Minibinder mutations against an Arabidopsis Gnk2-homologous domain

The target was the Gnk2-homologous domain of putative cysteine-rich repeat secretory protein 5 from Arabidopsis thaliana.

Target sequence: DVPSTARFSTGNSLDSPQFFSQTLLEKLDALILRASLSSSLPVPYFVDDQQHVTQLEGSYDLHAMVQCSPDLDPRNCTVCLRLAVQRLSGCCSHAQFARIFYTKCLITYEISAL

Starting binder: SKNKELAKELKKLLEEAKKIEEPSYESVKKIAEKLADILRKYGKKVDMEITFKYNLEFAKFLGSVIKQLIEDEIKKAEAKL

The predicted pose of the binder on its target:
């Protein structure tokens, strides 16, 4: 069965895709965990984070956001967001901007490259 | 400037998107494809994939998100003027 989903990405990746992919995936995994633990907060299942990353080849700002519909339970929020992350790894994990949508969740990241 | 022309084309697309009264797979996909085409015209590498199956709620949601994406790209283009 094919769920409704959409993916949009743009921009070129940074020069060091190995560092970029590892850093992005680790950040997204951390945000997914934080989001799933936030079911009782005033704005549940929403995590927005901006980080300055400094590496040998330069620095960049990584802005990432994950969000689930408030009517999901924490397990289904995690599953939805992890499916969205899997959509990045096949084609577009090195793009400077991407947004992955499912009916009940989304992931966005943006990198301000120097 | 290219960024000024990009913003101008994106604003036209946004107005077209706002006129959609009943979002559908076809109408939302058409707007998304135009967004990708405009961005590619101005030198951006764009990947876009939409899989949509008999879900009016998803079409409404995606339509609103596509409009937000257009607005974000307008802001980026205007920030570089």
């Amino acid at each position: 069965d094919v769920p409704s989903t959409a993916r949009f990405s743009t921009g070129n990746s940074l020069d060091s895709p190995q560092f970029f992919s590892q850093t992005l995936l680790e950040k997204l995994d951390a945000l997914i965990l934080r989001a799933s633990l936030s079911s009782s907060l005033p704005v549940p299942y929403f995590v927005d984070d901006q980080q300055h990353v400094t590496q040998l080849e330069g620095s960049y700002d990584l802005h990432a956001m994950v969000q689930c519909s408030p009517d999901l339970d924490p397990r289904n929020c995690t599953v939805c967001l992890r499916l969205a992350v899997q959509r990045l790894s096949g084609c577009c994990s090195h793009a400077q901007f991407a947004r992955i949508f499912y009916t009940k969740c989304l992931i966005t990241y943006e990198i301000s490259a120097l | 400037s290219k960024n000024k022309e990009l913003a101008k084309e994106l604003k036209k697309l946004l107005e077209e998107a706002k006129k959609i009264e009943e979002p559908s797979y076809e109408s939302v996909k058409k707007i998304a494809e135009k967004l990708a085409d405009i961005l590619r015209k101005y030198g951006k590498k764009v990947d876009m994939e939409i899989t949509f199956k008999y879900n009016l709620e998803f079409a409404k949601f995606l339509g609103s998100v596509i409009k937000q994406l257009i607005e974000d790209e307008i802001k980026k283009a205007e920030a570089k003027l």

All structures and binding effects here were predicted by computation, and none was measured.

The first design applied Lys44Leu+Ile50Ala+Phe52Leu to two loop positions and a strand position of the starting binder. This parent had no reliably modelled placement on the target, so the old residues had no known partners. The combination was computed to be unfavorable. The placement stayed uncertain, and no single mutation could be blamed.

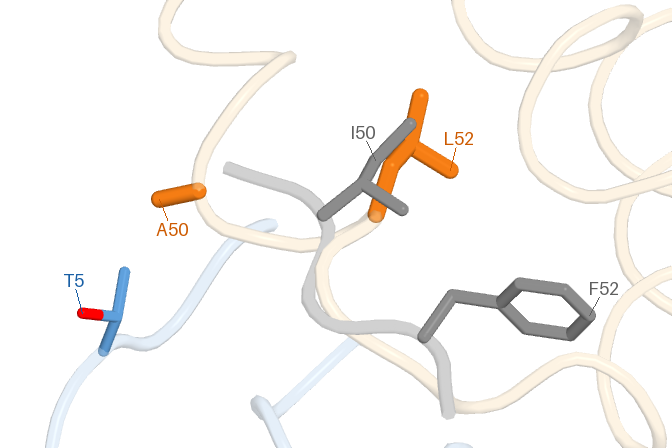
Ile50Ala and Phe52Leu near target Thr5, with the old binder overlaid on the new pose, old side chains gray, new ones orange and target residues blue. These views use one predicted model apiece and draw its polar contacts as dashes; the text follows the consensus of the predictions, so the two can differ.

Thr51Val replaced a hydroxyl with a methyl in the binder's strand, again with no known partner. It was computed to be unfavorable, and the uncertain model offered no explanation.

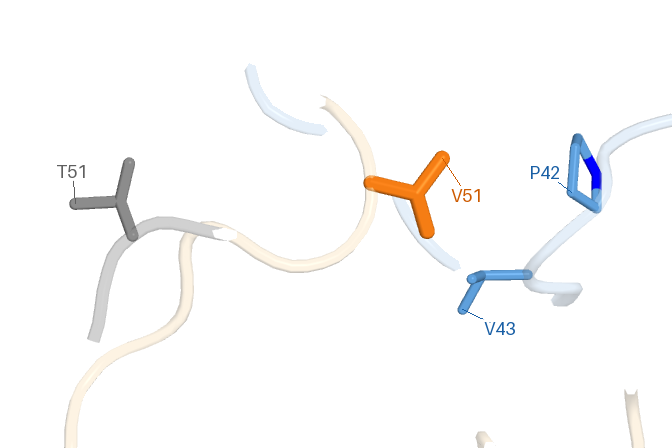
Thr51Val with target Pro42 and Val43, the old binder overlaid on the new pose.

Leu69Arg put a charge in the binder's third helix, where the leucine had no assignable contacts. The computed effect was unfavorable, and the binder remained without a dependable position.

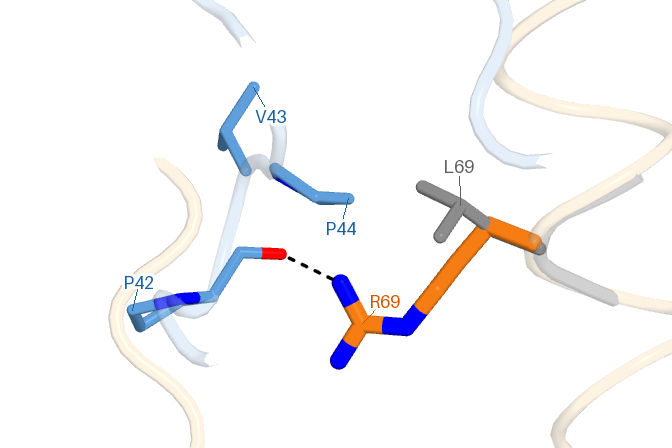
Leu69Arg with target Pro42, Val43 and Pro44, the old binder overlaid on the new pose.

Asp47Arg+Leu62Val+Gln68Met reversed a charge in the strand and altered two residues of the third helix, none with established contacts. Together they were computed to be unfavorable, with no trustworthy interface to show why.

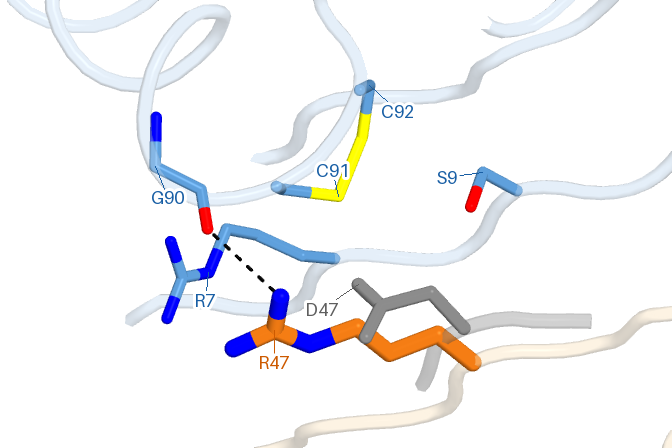
Asp47Arg with target Arg7, Ser9 and Cys91.

Leu69Phe tried an aromatic ring in place of the same helical leucine. This was computed to be unfavorable, and the added hydrophobic bulk did not settle the binder's placement.

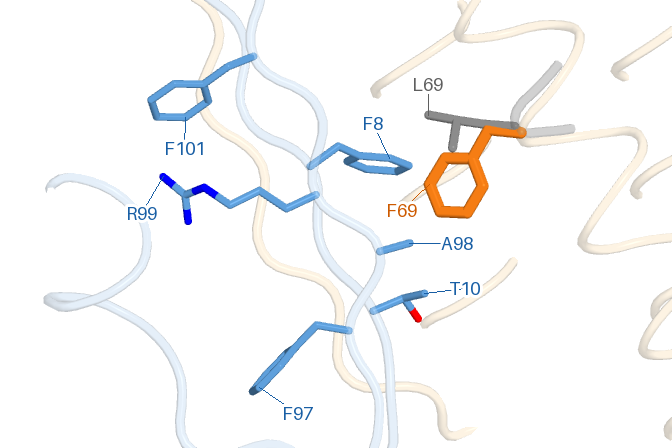
Leu69Phe with target Phe8, Phe97, Arg99 and Phe101.

Phe61Asn exchanged a ring on the third helix, its partners unknown, for a small polar amide. The prediction was unfavorable. With both models uncertain, the starting binder remained the parent.

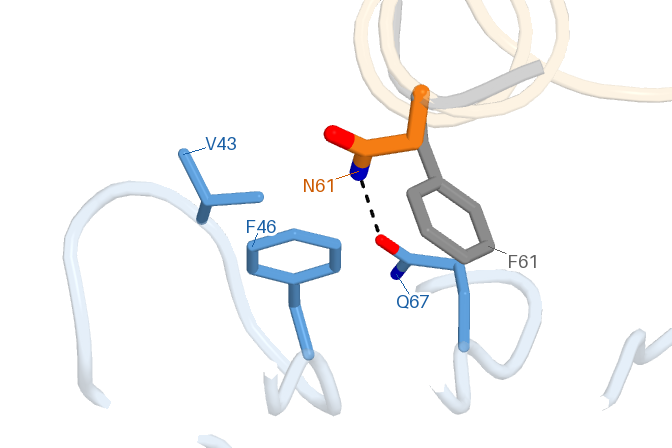
Phe61Asn with target Val43, Phe46 and Gln67, the old binder overlaid on the new pose.

Phe52Tyr added a hydroxyl to a loop residue just past the strand, which had no defined contacts. The mutation was computed to be favorable, and this design became the parent. The binder now had a credible placement, with its strand paired against the target's N-terminal strand. Tyr52 itself only grazed target Ser4, so its contacts did not explain the gain.

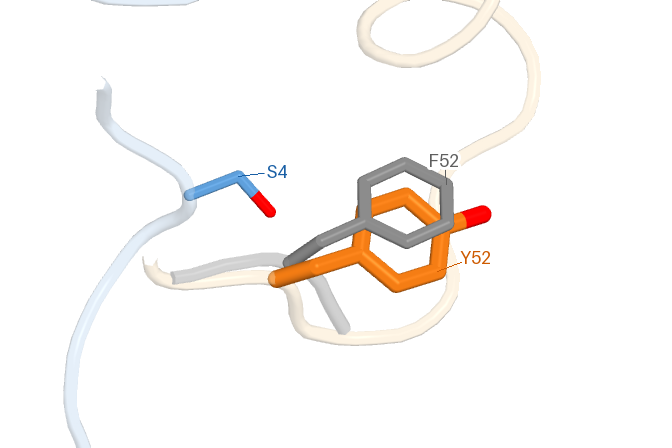
Phe52Tyr with target Ser4.

Leu69Ile changed the branching of a side chain that, in the new parent, rested against target Phe8, Phe97 and Arg99. It was computed to be unfavorable, and the placement became uncertain again. Shape probably mattered as well as hydrophobicity, since isoleucine branches closer to the backbone and suits a helix less well.

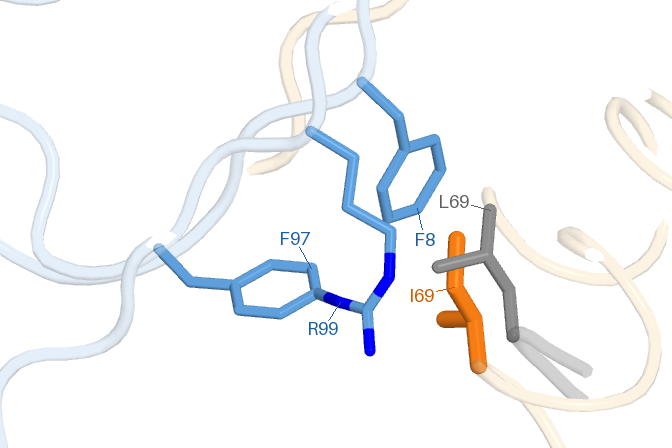
Leu69Ile with target Phe8, Phe97 and Arg99.

Thr51Val was then tried on the Tyr52 parent, where the threonine touched target Val2 and shared a backbone hydrogen bond with target Thr5. The computed result was strongly unfavorable, leaving no reliable complex. Valine could in principle make the same backbone bond, so the two failures of this swap suggested a role for the hydroxyl, although no contact showed one.

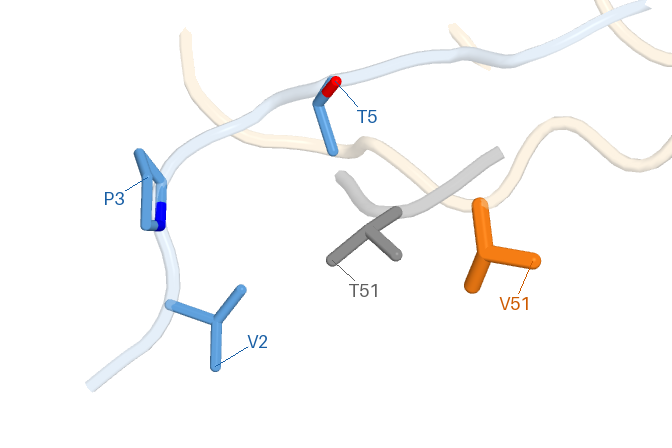
Thr51Val with target Val2, Pro3 and Thr5, overlaid on the parent's pose.

Glu49Leu altered a strand residue that held target Arg7 through both a backbone hydrogen bond and a salt bridge. It was computed to be strongly unfavorable, and the model lost its defined interface. Leucine cannot pair with arginine's charge, which was the likely cost.

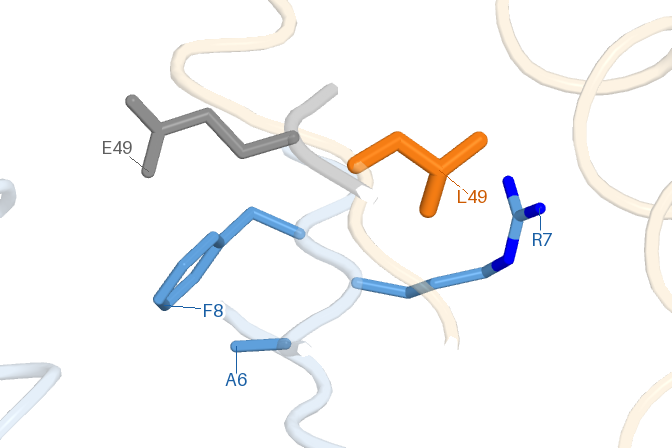
Glu49Leu with target Ala6, Arg7 and Phe8.

Lys45Ile+Lys53Arg+Leu69Lys involved three contact points. Binder Lys45 had a backbone hydrogen bond with target Gly11, binder Lys53 had a salt bridge to target Asp1 and a backbone bond to target Ser4, and binder Leu69 lay on target Phe8, Phe97 and Arg99. The set was computed to be strongly unfavorable, and no dependable placement survived. A lysine in the aromatic patch beside target Arg99 was a plausible liability, but the three effects could not be separated.

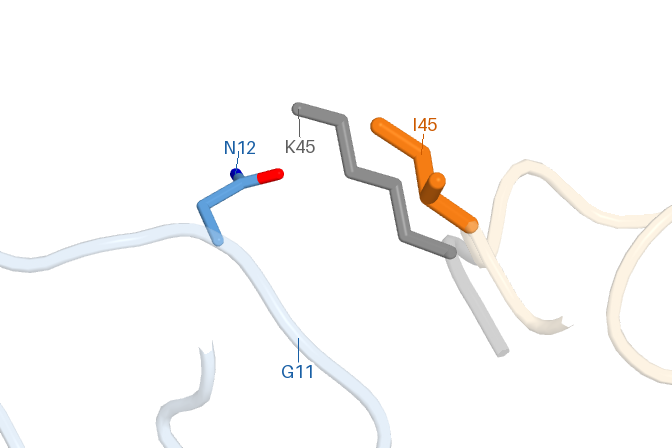
Lys45Ile with target Gly11 and Asn12, overlaid on the parent's pose.

Lys53Ile changed only the loop lysine that engaged target Asp1 and Ser4. The computed effect was strongly unfavorable, with the binder's position no longer resolved. A wholly nonpolar side chain may have been a poor match for the charged and hydrogen-bonding groups at the target's N-terminus.

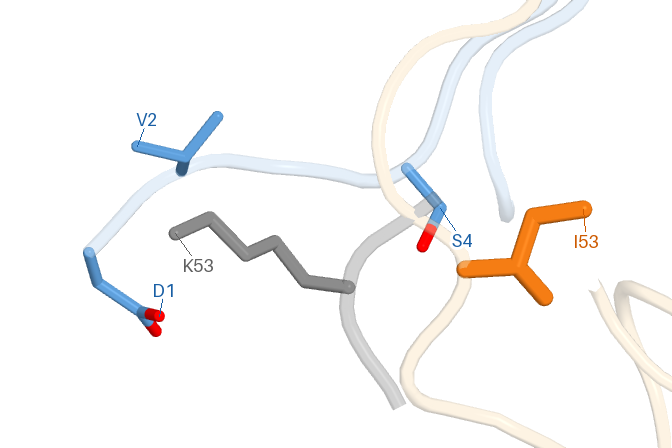
Lys53Ile with target Asp1, Val2 and Ser4.

Lys76Ala shortened a residue late in the third helix that formed a salt bridge with target Glu110. This was computed to be strongly unfavorable, and the complex became uncertain. Alanine could neither reach nor complement the glutamate, suggesting that the charge pair helped anchor that end of the helix.

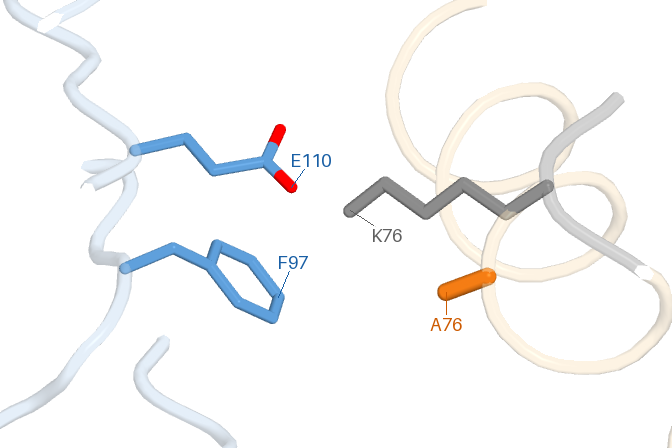
Lys76Ala with target Phe97 and Glu110.

Phe61Val shrank a helical side chain that lay against target Phe101, Tyr102, Thr103 and Leu106. It was computed to be strongly favorable and was carried into the new parent. Val61 kept only the contact with target Phe101, while binder Val65 gained one with target Arg99. The large ring may have kept the helix from seating well. Asparagine had not helped here, which hinted that the replacement should be nonpolar as well as small, though that test used a parent with no settled placement.

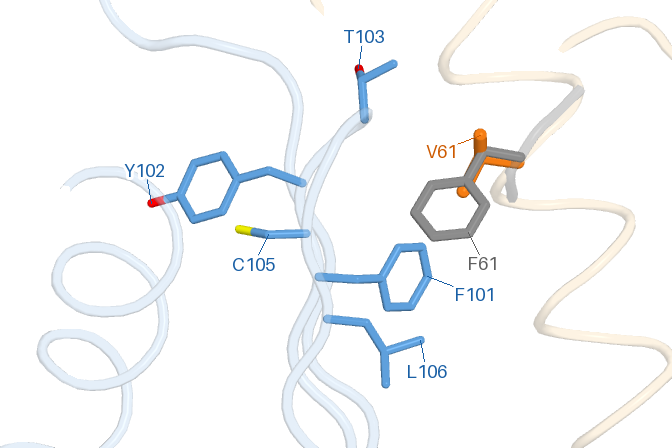
Phe61Val with target Phe101, Tyr102, Thr103 and Leu106.

Lys53Thr+Asn55Asp+Val65Gln came next. In the parent, the backbone of Lys53 bonded to target Ser4, Asn55 hydrogen-bonded to target Thr103, and Val65 touched target Arg99 and Phe101. The combination was computed to be favorable and became the parent.

Binder Thr53 kept the backbone bond, touched target Val2, and added hydrogen bonds to the Ser4 side chain and to the backbone of both target residues. Asp55 preserved the bond to target Thr103, and Gln65 hydrogen-bonded to target Arg99 while staying against Phe101. Elsewhere, binder Leu39 reached target Phe8, and binder Glu57 left target Thr103. The extra hydrogen bonds probably helped, but no mutation could be credited alone. The contrast with isoleucine suggested that position 53 benefited from a polar group without needing a charge.

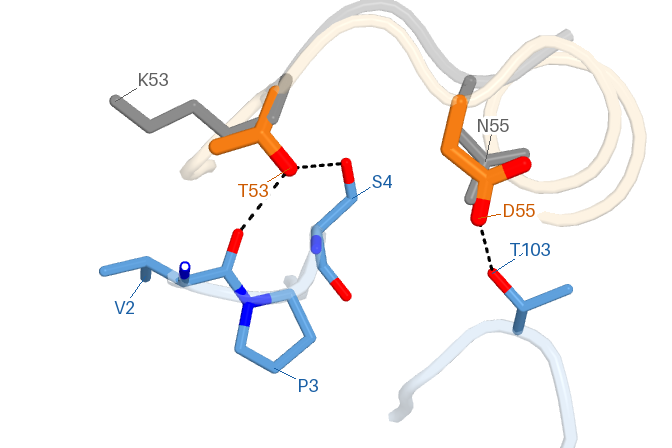
Lys53Thr and Asn55Asp with target Val2, Pro3, Ser4 and Thr103.

Phe58Thr replaced a ring on the third helix that spanned target Ser4, Thr5, Ala6, Phe101, Tyr102 and Thr103. It was computed to be strongly unfavorable. Thr58 only touched target Ser4 and hydrogen-bonded to target Thr103. Binder Leu69 picked up target Phe101, but three other contacts disappeared: binder Thr53 to the target Ser4 backbone, binder Asp55 to target Thr103, and binder Val61 to target Phe101. The ring apparently filled a space between two target segments and held its neighbors in place.

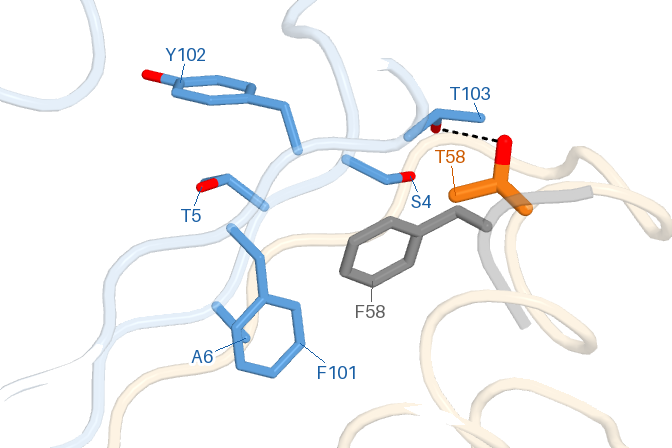
Phe58Thr with target Ser4, Ala6, Phe101, Tyr102 and Thr103.

The best design overall carried Phe52Tyr+Lys53Thr+Asn55Asp+Phe61Val+Val65Gln. It was computed to be much more favorable than the starting binder, and its interface was predicted with confidence.

Final binder: SKNKELAKELKKLLEEAKKIEEPSYESVKKIAEKLADILRKYGKKVDMEITYTYDLEFAKVLGSQIKQLIEDEIKKAEAKL

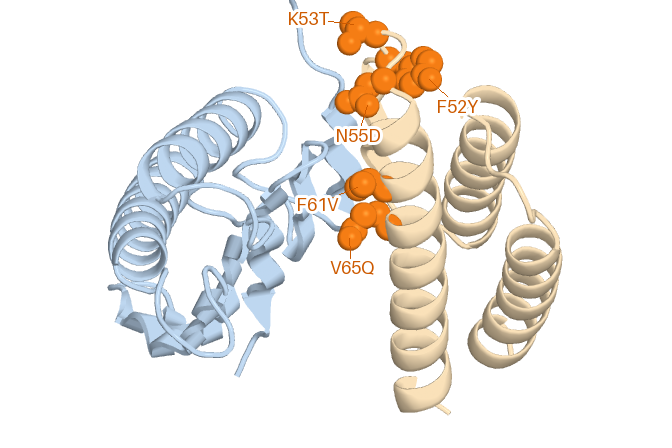
The whole final complex, with the target pale blue, the binder pale orange and side chains that differ from the start as orange spheres.

The predictions favored a binder that paired a strand with the target's N-terminal strand and laid a helix across the neighboring aromatic surface. Binder residues 45, 47, 49 and 51 made backbone bonds to target Gly11, Ser9, Arg7 and Thr5, respectively, and acidic side chains at 47 and 49 met target Arg7. Hydrophobic binder residues 39, 46, 48 and 50 covered target Phe8 and Ala6. In the following loop, the models favored tyrosine at 52 and hydrogen-bonding side chains at 53 and 55.

Along the binder's helix, the predictions favored a large ring at 58, a small nonpolar residue at 61 against target Phe101, and leucine at 69 against target Phe8 and Phe97. Binder Gln65, Gln68 and Asp72 supplied polar partners for target Arg99, and binder Lys76 paired with target Glu110. Changes to avoid, by these predictions, were nonpolar replacements at 49, 51 and 53, loss of the charge at 76, a small residue at 58, a return to phenylalanine at 61, and any of the tested substitutes for Leu69.